Client: The target is small ribosomal subunit protein uS15.

Target sequence: MSEVRTENEEIIESLGYHSRDTGSSGVQIAILTSQILKLTEHMKANHKDFRTKRSLHIMVSKRQKHLKYLKRTAPEKYREVIKKLKLRK

Starting binder: DDDDEAYEIKTKIIKTLEKIEELDLEVNLDELVKIALIMLKDASEDAFYEVKDLREELKDALKGPDEDAIDEMIDIVLEILDVLVEDD

The predicted pose of the binder on its target:
Amino acid sequence: MSEVRTENEEIIESLGYHSRDTGSSGVQIAILTSQILKLTEHMKANHKDFRTKRSLHIMVSKRQKHLKYLKRTAPEKYREVIKKLKLRK
Amino acid sequence: DDDDEAYEIKTKIIKTLEKIEELDLEVNLDELVKIALIMLKDASEDAFYEVKDLREELKDALKGPDEDAIDEMIDIVLEILDVLVEDD
């Protein structure tokens, strides 16, 4: 029964988004954090810019979804991301 | 008159959000609160009435601000942002 490795590889690849998603989620949180800071400063100066408001809302919602995902699935990675990005005081 | 009522509601919403920011419970929450305060500057009176119930939920969560309550507050502020973004 030597093909267990092959089946596991297919299962891991089809479900690999879980492991890849946790790494991808950390990267996405980092990218979104930078983008949110830039857009928040723009909105402070242009608070009637509806495009910026909509983009910012999308970004903060997306970041929160990634944070919830990491907290549930990879708590140690979650704590690392929080510490590295200084999201917790 | 309606203007006085809307102003009072707006003031209560701002005070609740400022209290959360002052308590400095969590950086992500503070960031969302700051964004909401900026958006409220140009929000319509209709938006204040829509946010009124969400503000009451924030007050209830503030009574016991543990980790679950902080997560709840984040979700509530995201709902507030959703209202404010759809407000012209």

Consultant: Every structure and effect described here comes from a computer prediction, and none is measured.

Client: Is the binder mutant with Asp71→Phe and Asp88→Ser predicted to lose affinity for the target?

Consultant: Yes, the predicted loss is large, and no reliable binding arrangement emerges. Asp71, in the binder's fourth helix, forms a salt bridge with target Lys71, which phenylalanine cannot do. Asp88, at the binder's end, only grazes target Phe50. The missing bridge is the likelier cause, though the changes come together. The starting design remains the running best.

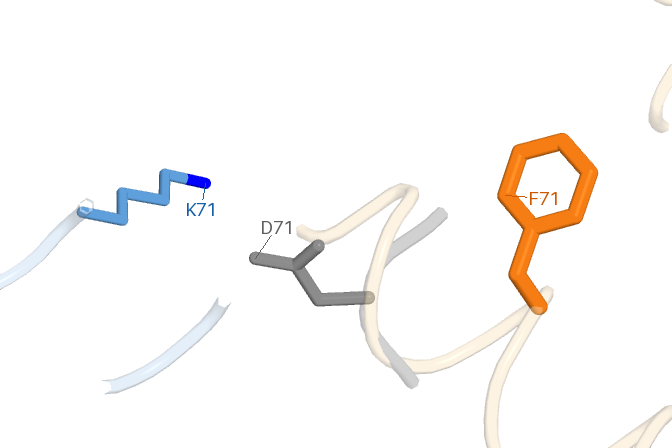
Asp71→Phe beside target Lys71, overlaid on the earlier pose, with the old side chain gray, the new one orange and target residues blue. These views use one predicted model apiece and draw its polar contacts as dashes; a bond that most other predictions lack is treated as absent in the text.

Client: Would Asp24→Trp with Ile35→Leu disrupt binding?

Consultant: Yes, modelled binding is weaker. In a binder loop, Trp24 still rests against target Lys89 but lacks aspartate's salt bridge to it. In the second helix, Leu35 keeps isoleucine's contact with target Leu56 but loses target Met43. Binder Met39, Leu78 and Asp82 also lose packing, so the altered shape may unsettle both helices.

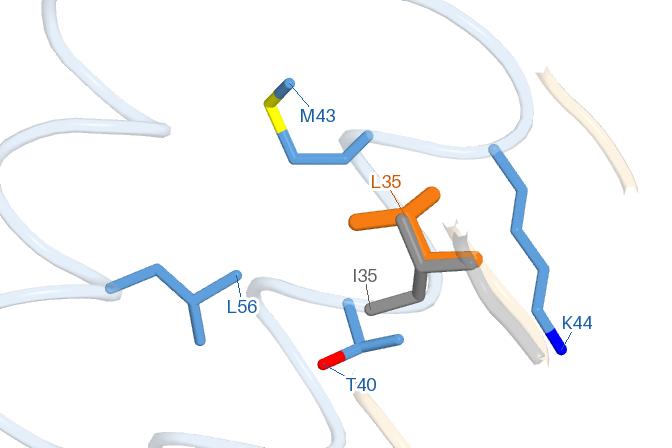
Ile35→Leu among target Thr40, Met43, Lys44 and Leu56, with the old binder overlaid on the new pose.

Client: True or false: compared with the running best, Asp24→Val with Val27→Trp changes binding very little.

Consultant: False; predicted binding deteriorates. Val24 gives up the salt bridge to target Lys89 and finds no lasting partner. Val27 has a backbone hydrogen bond to target Leu87, whereas Trp27 only leans on target Leu87 and Arg88. Binder Asn28 also loses its hydrogen bonds to target Arg63 and Gln64, perhaps displaced by the bulky ring next door.

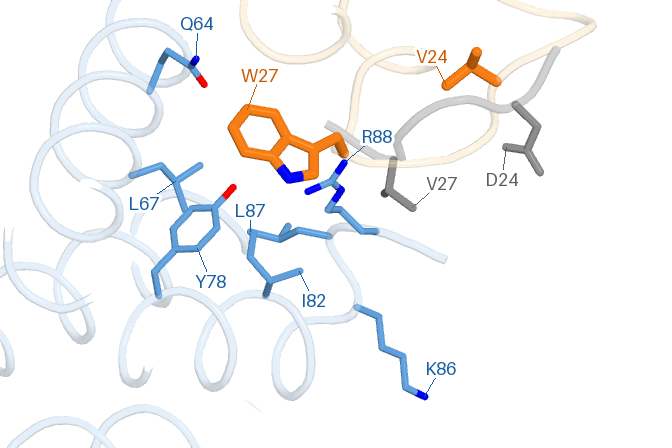
Val27→Trp and Asp24→Val, with target residues including Leu87 and Arg88.

Client: Does the Met39→Asp mutant lose affinity?

Consultant: Yes, expected affinity falls sharply, and the binder has no dependable placement. Met39, in the second helix, lies against target Met43 and Lys53. A nearby lysine might seem to invite an acid, but this spot appears to need a long nonpolar side chain. Aspartate is short and costly to shield from water.

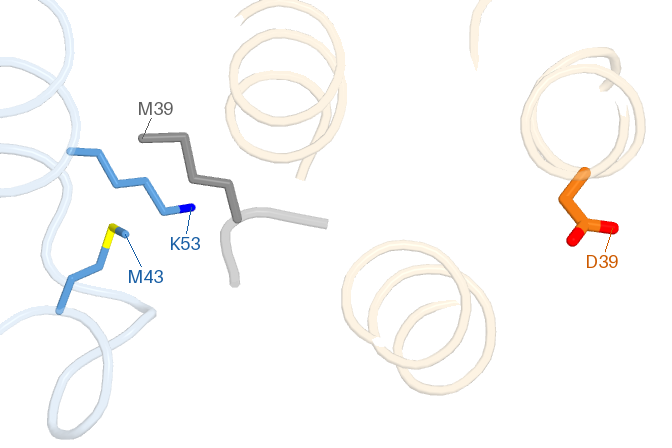
Met39→Asp beside target Met43 and Lys53, on the earlier pose.

Client: Would Asp24→Trp with Asp87→Ile disrupt binding?

Consultant: Yes, severely in the prediction, which yields no trustworthy complex. The salt bridge from Asp24 to target Lys89 is again removed. Binder Asp87, ending the fourth helix, has no regular target partner, so contacts don't explain why this pair fares worse than the earlier Trp24 mutant.

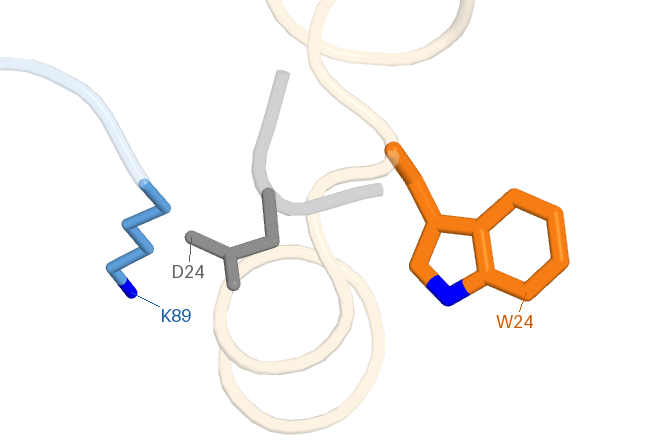
Asp24→Trp beside target Lys89, on the earlier pose.

Client: True or false: Asp71→Leu with Ile74→Ala changes binding very little.

Consultant: False; computed binding deteriorates greatly, leaving the arrangement uncertain. Leucine cannot replace Asp71's charge pairing with target Lys71, and alanine has little with which to match Ile74's packing against target Gln64. Either loss could be responsible. The starting design is still the running best.

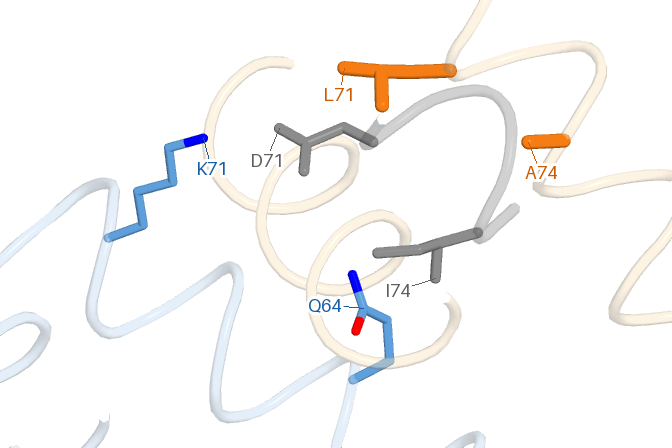
Asp71→Leu and Ile74→Ala with target Gln64 and Lys71, on the earlier pose.

Client: Does the mutant with Leu81→Ile and Asp82→Glu lose affinity?

Consultant: No, it gains predicted affinity. Both fourth-helix positions press against target His57 before and after, so the contacts offer no clear explanation. Glutamate reaches farther and generally suits helices better than aspartate, while isoleucine branches closer to the backbone than leucine. Either might improve the fit. Both changes enter the running best.

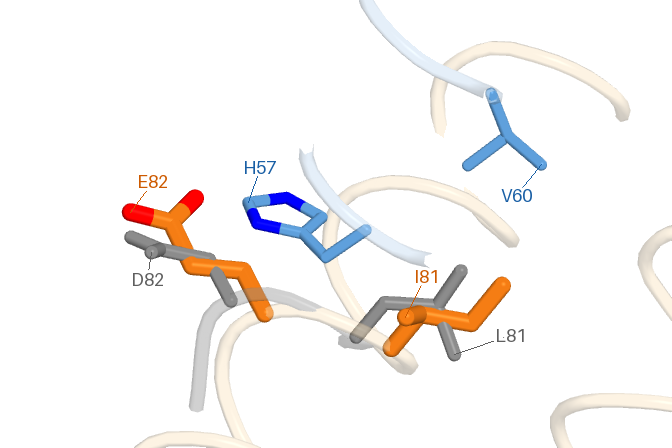
Leu81→Ile and Asp82→Glu beside target His57 and Val60.

Client: Would Asn28→Val with Glu31→Gln disrupt binding?

Consultant: Yes, modelled binding is badly disrupted, with no convincing placement. Early in the second helix, Asn28 hydrogen-bonds to target Arg63 and Gln64, while Glu31 forms a salt bridge with that arginine and touches target Ile36. Valine's side chain cannot hydrogen-bond and glutamine is uncharged, so the pair probably undoes the polar grip around target Arg63.

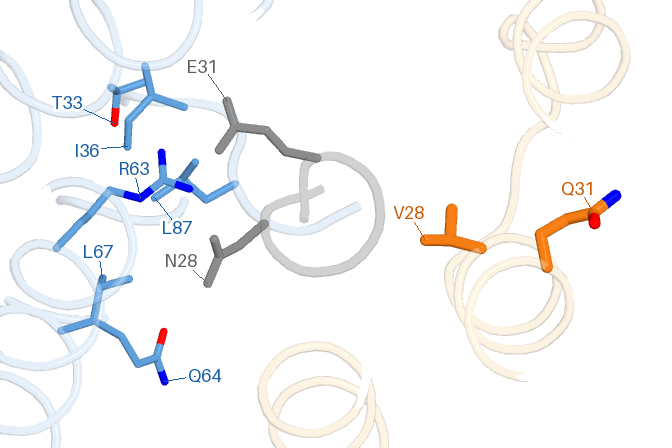
Asn28→Val and Glu31→Gln on the earlier pose, with target residues including Ile36, Arg63 and Gln64.

Client: True or false: compared with the running best, Ile74→Gln changes binding very little.

Consultant: False; predicted binding improves. Isoleucine merely rests against target Gln64, whereas glutamine hydrogen-bonds to it, plausibly a better match for that polar amide. Other contacts shift too: binder Val27 trades target Leu87 for Leu85, and binder Asn28 picks up target Leu67, while binder Glu31 leaves target Ile36. Gln74 is carried forward.

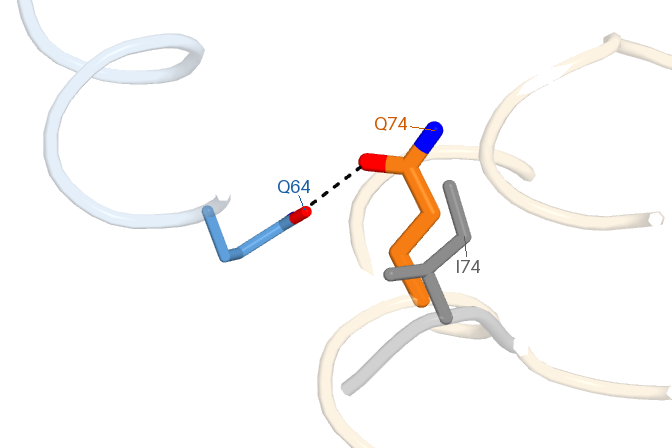
Ile74→Gln beside target Gln64.

Client: Does the mutant with Asp71→Ser and Gln74→Asp lose affinity?

Consultant: Yes, the computed loss is large, and no reliable complex forms. Serine cannot make the salt bridge to target Lys71, and aspartate may be too short for Gln74's hydrogen bond to target Gln64. Aromatic, aliphatic and small polar replacements for Asp71 all fare badly, suggesting its charge matters, although each comes with another change.

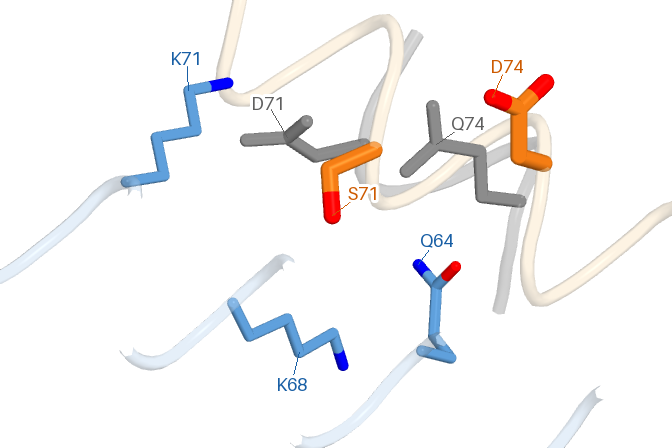
Asp71→Ser and Gln74→Asp with target Gln64, Lys68 and Lys71, on the earlier pose.

Client: Would Leu32→Asp disrupt binding?

Consultant: Yes, expected binding is much weaker. Leu32, in the second helix, covers target Val60. Asp32 leaves it for a salt bridge with target Arg63, and binder Asn28 loses its hydrogen bonds to target Arg63 and Gln64. With binder Glu31 adjacent, the added acid may crowd the arginine with negative charge. A new salt bridge need not be a net gain.

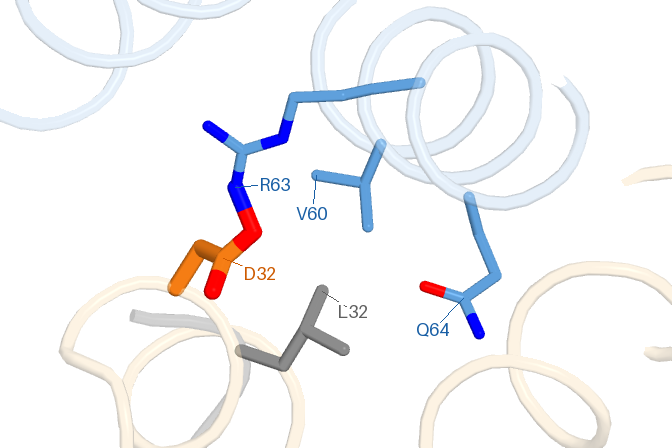
Leu32→Asp among target Val60, Arg63 and Gln64.

Client: True or false: Glu31→Gln with Ile35→Val changes binding very little.

Consultant: False; modelled binding deteriorates sharply, and the binder's placement is unresolved. Gln31 removes the charge paired with target Arg63, and valine offers less nonpolar surface than Ile35 does to target Leu56. Their separate shares of the loss are unknown.

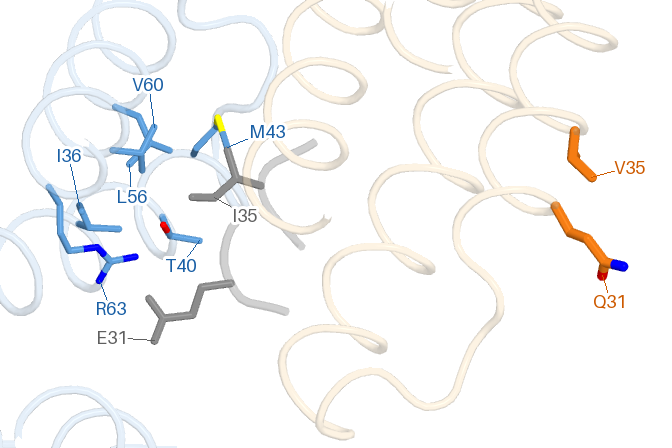
Ile35→Val and Glu31→Gln on the earlier pose, with target residues including Leu56 and Arg63.

Client: Does the Leu84→Met mutant lose affinity?

Consultant: Yes, predicted affinity drops steeply, with no dependable arrangement. Leu84, late in the fourth helix, only brushes target Lys53, so the contacts don't account for this. The leucine may support the binder's own fold, but that is conjecture.

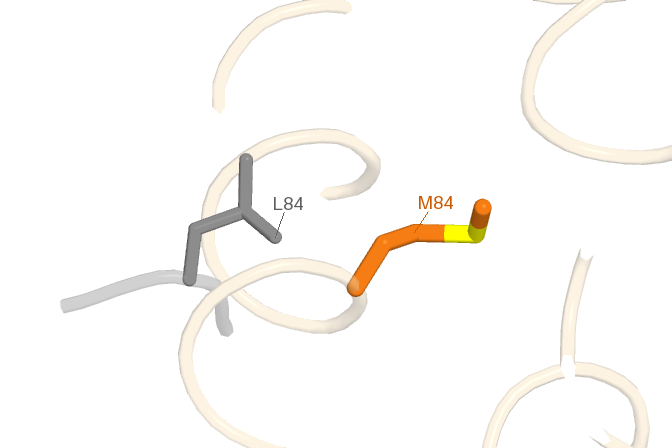
Leu84→Met on the earlier pose, with no target residue close enough to draw.

Client: Would Asn28→Val alone disrupt binding?

Consultant: Yes, computed binding is far weaker, and the binder sits differently. Asparagine hydrogen-bonds to target Arg63 and Gln64 and touches target Leu67, while valine keeps no stable contact. This change is damaging even with binder Glu31 intact, suggesting that the small amide helps set the binder's position.

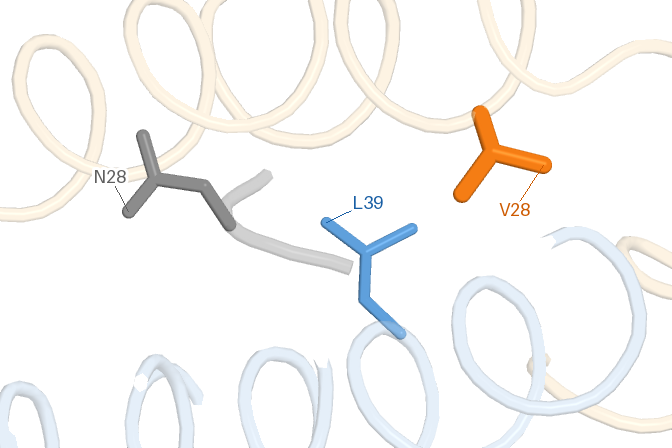
Asn28→Val with target Leu39, the old binder overlaid on the new pose.

Client: True or false: compared with the running best, Glu31→Gln with Leu32→Asp changes binding very little.

Consultant: True, according to the prediction. Gln31 now hydrogen-bonds to target Arg63, while Asp32 takes over the salt bridge and stays against target Val60. Binder Asn28 and Gln74 lose their previous hydrogen bonds, but Asn28 gains a backbone bond to target Arg63, and binder Asp75 bonds to target Gln64. Since Leu32→Asp alone fares so poorly, Gln31 evidently compensates, perhaps because the arginine is best served by one acid here. Neither change is kept.

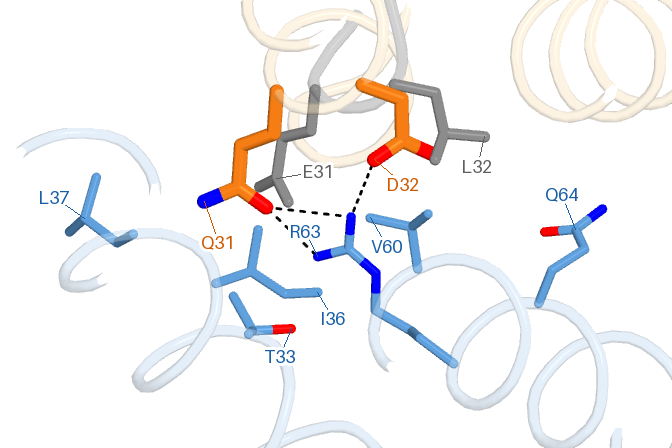
Glu31→Gln and Leu32→Asp, with target residues including Val60, Arg63 and Gln64.

Client: Does the mutant with Leu32→Met and Asp87→Lys lose affinity?

Consultant: No, it gains modelled affinity. Met32 preserves the contact with target Val60, and its flexible chain may fit more comfortably. Binder Met39 gains packing with target Leu56, while binder Val85 loses target His57. Lys87, like the aspartate it replaces, has no lasting target contact, though it could ease repulsion within the acidic binder. The credit cannot be divided, and both changes are kept.

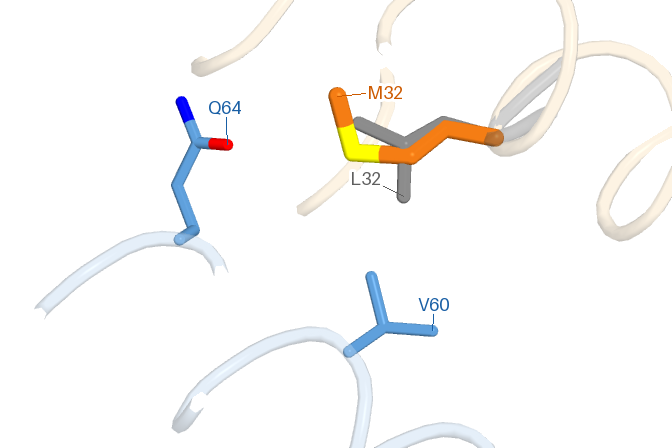
Leu32→Met beside target Val60 and Gln64.

Client: Which design comes out best overall?

Consultant: That last mutant, carrying Leu32→Met, Ile74→Gln, Leu81→Ile, Asp82→Glu and Asp87→Lys. Its predicted binding is far better than the starting design's, and its interface is modelled with confidence.

Final binder: DDDDEAYEIKTKIIKTLEKIEELDLEVNLDEMVKIALIMLKDASEDAFYEVKDLREELKDALKGPDEDAIDEMQDIVLEIIEVLVEKD

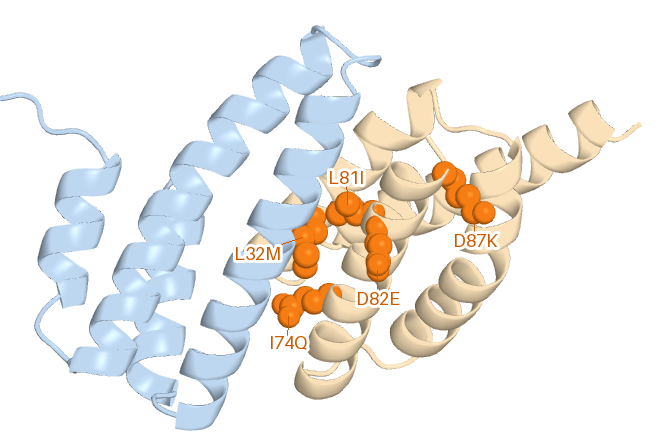
The final complex, with the target pale blue, the binder pale orange and side chains that differ from the start as orange spheres.

Client: What does this target want from a binder?

Consultant: The predictions favor nonpolar packing bordered by well-placed polar groups. On the binder's second helix, that means methionine at 32 against target Val60, Ile38 against target Met43 and Lys44, and a long nonpolar chain at 39 against target Met43, Lys53 and Leu56. On the fourth, binder Leu78 covers target Val60, Ile81 and Glu82 meet target His57, and Val85 meets target Lys53 and Arg54.

They also favor amides at binder positions 28 and 74 for target Gln64, with Asn28 holding target Arg63 as well. That arginine appears to suit a single acid from binder position 31 or 32. Acids at binder 67 and 71 pair with target Lys71, and another at 75 with target Lys68.

The clearest changes to avoid in the binder are valine at 28, aspartate at 39, aspartate at 32 beside Glu31 and, for unclear reasons, methionine at 84. On evidence from paired changes only, the predictions also favor leaving binder Asp24, Val27, Ile35 and Asp71 as they are.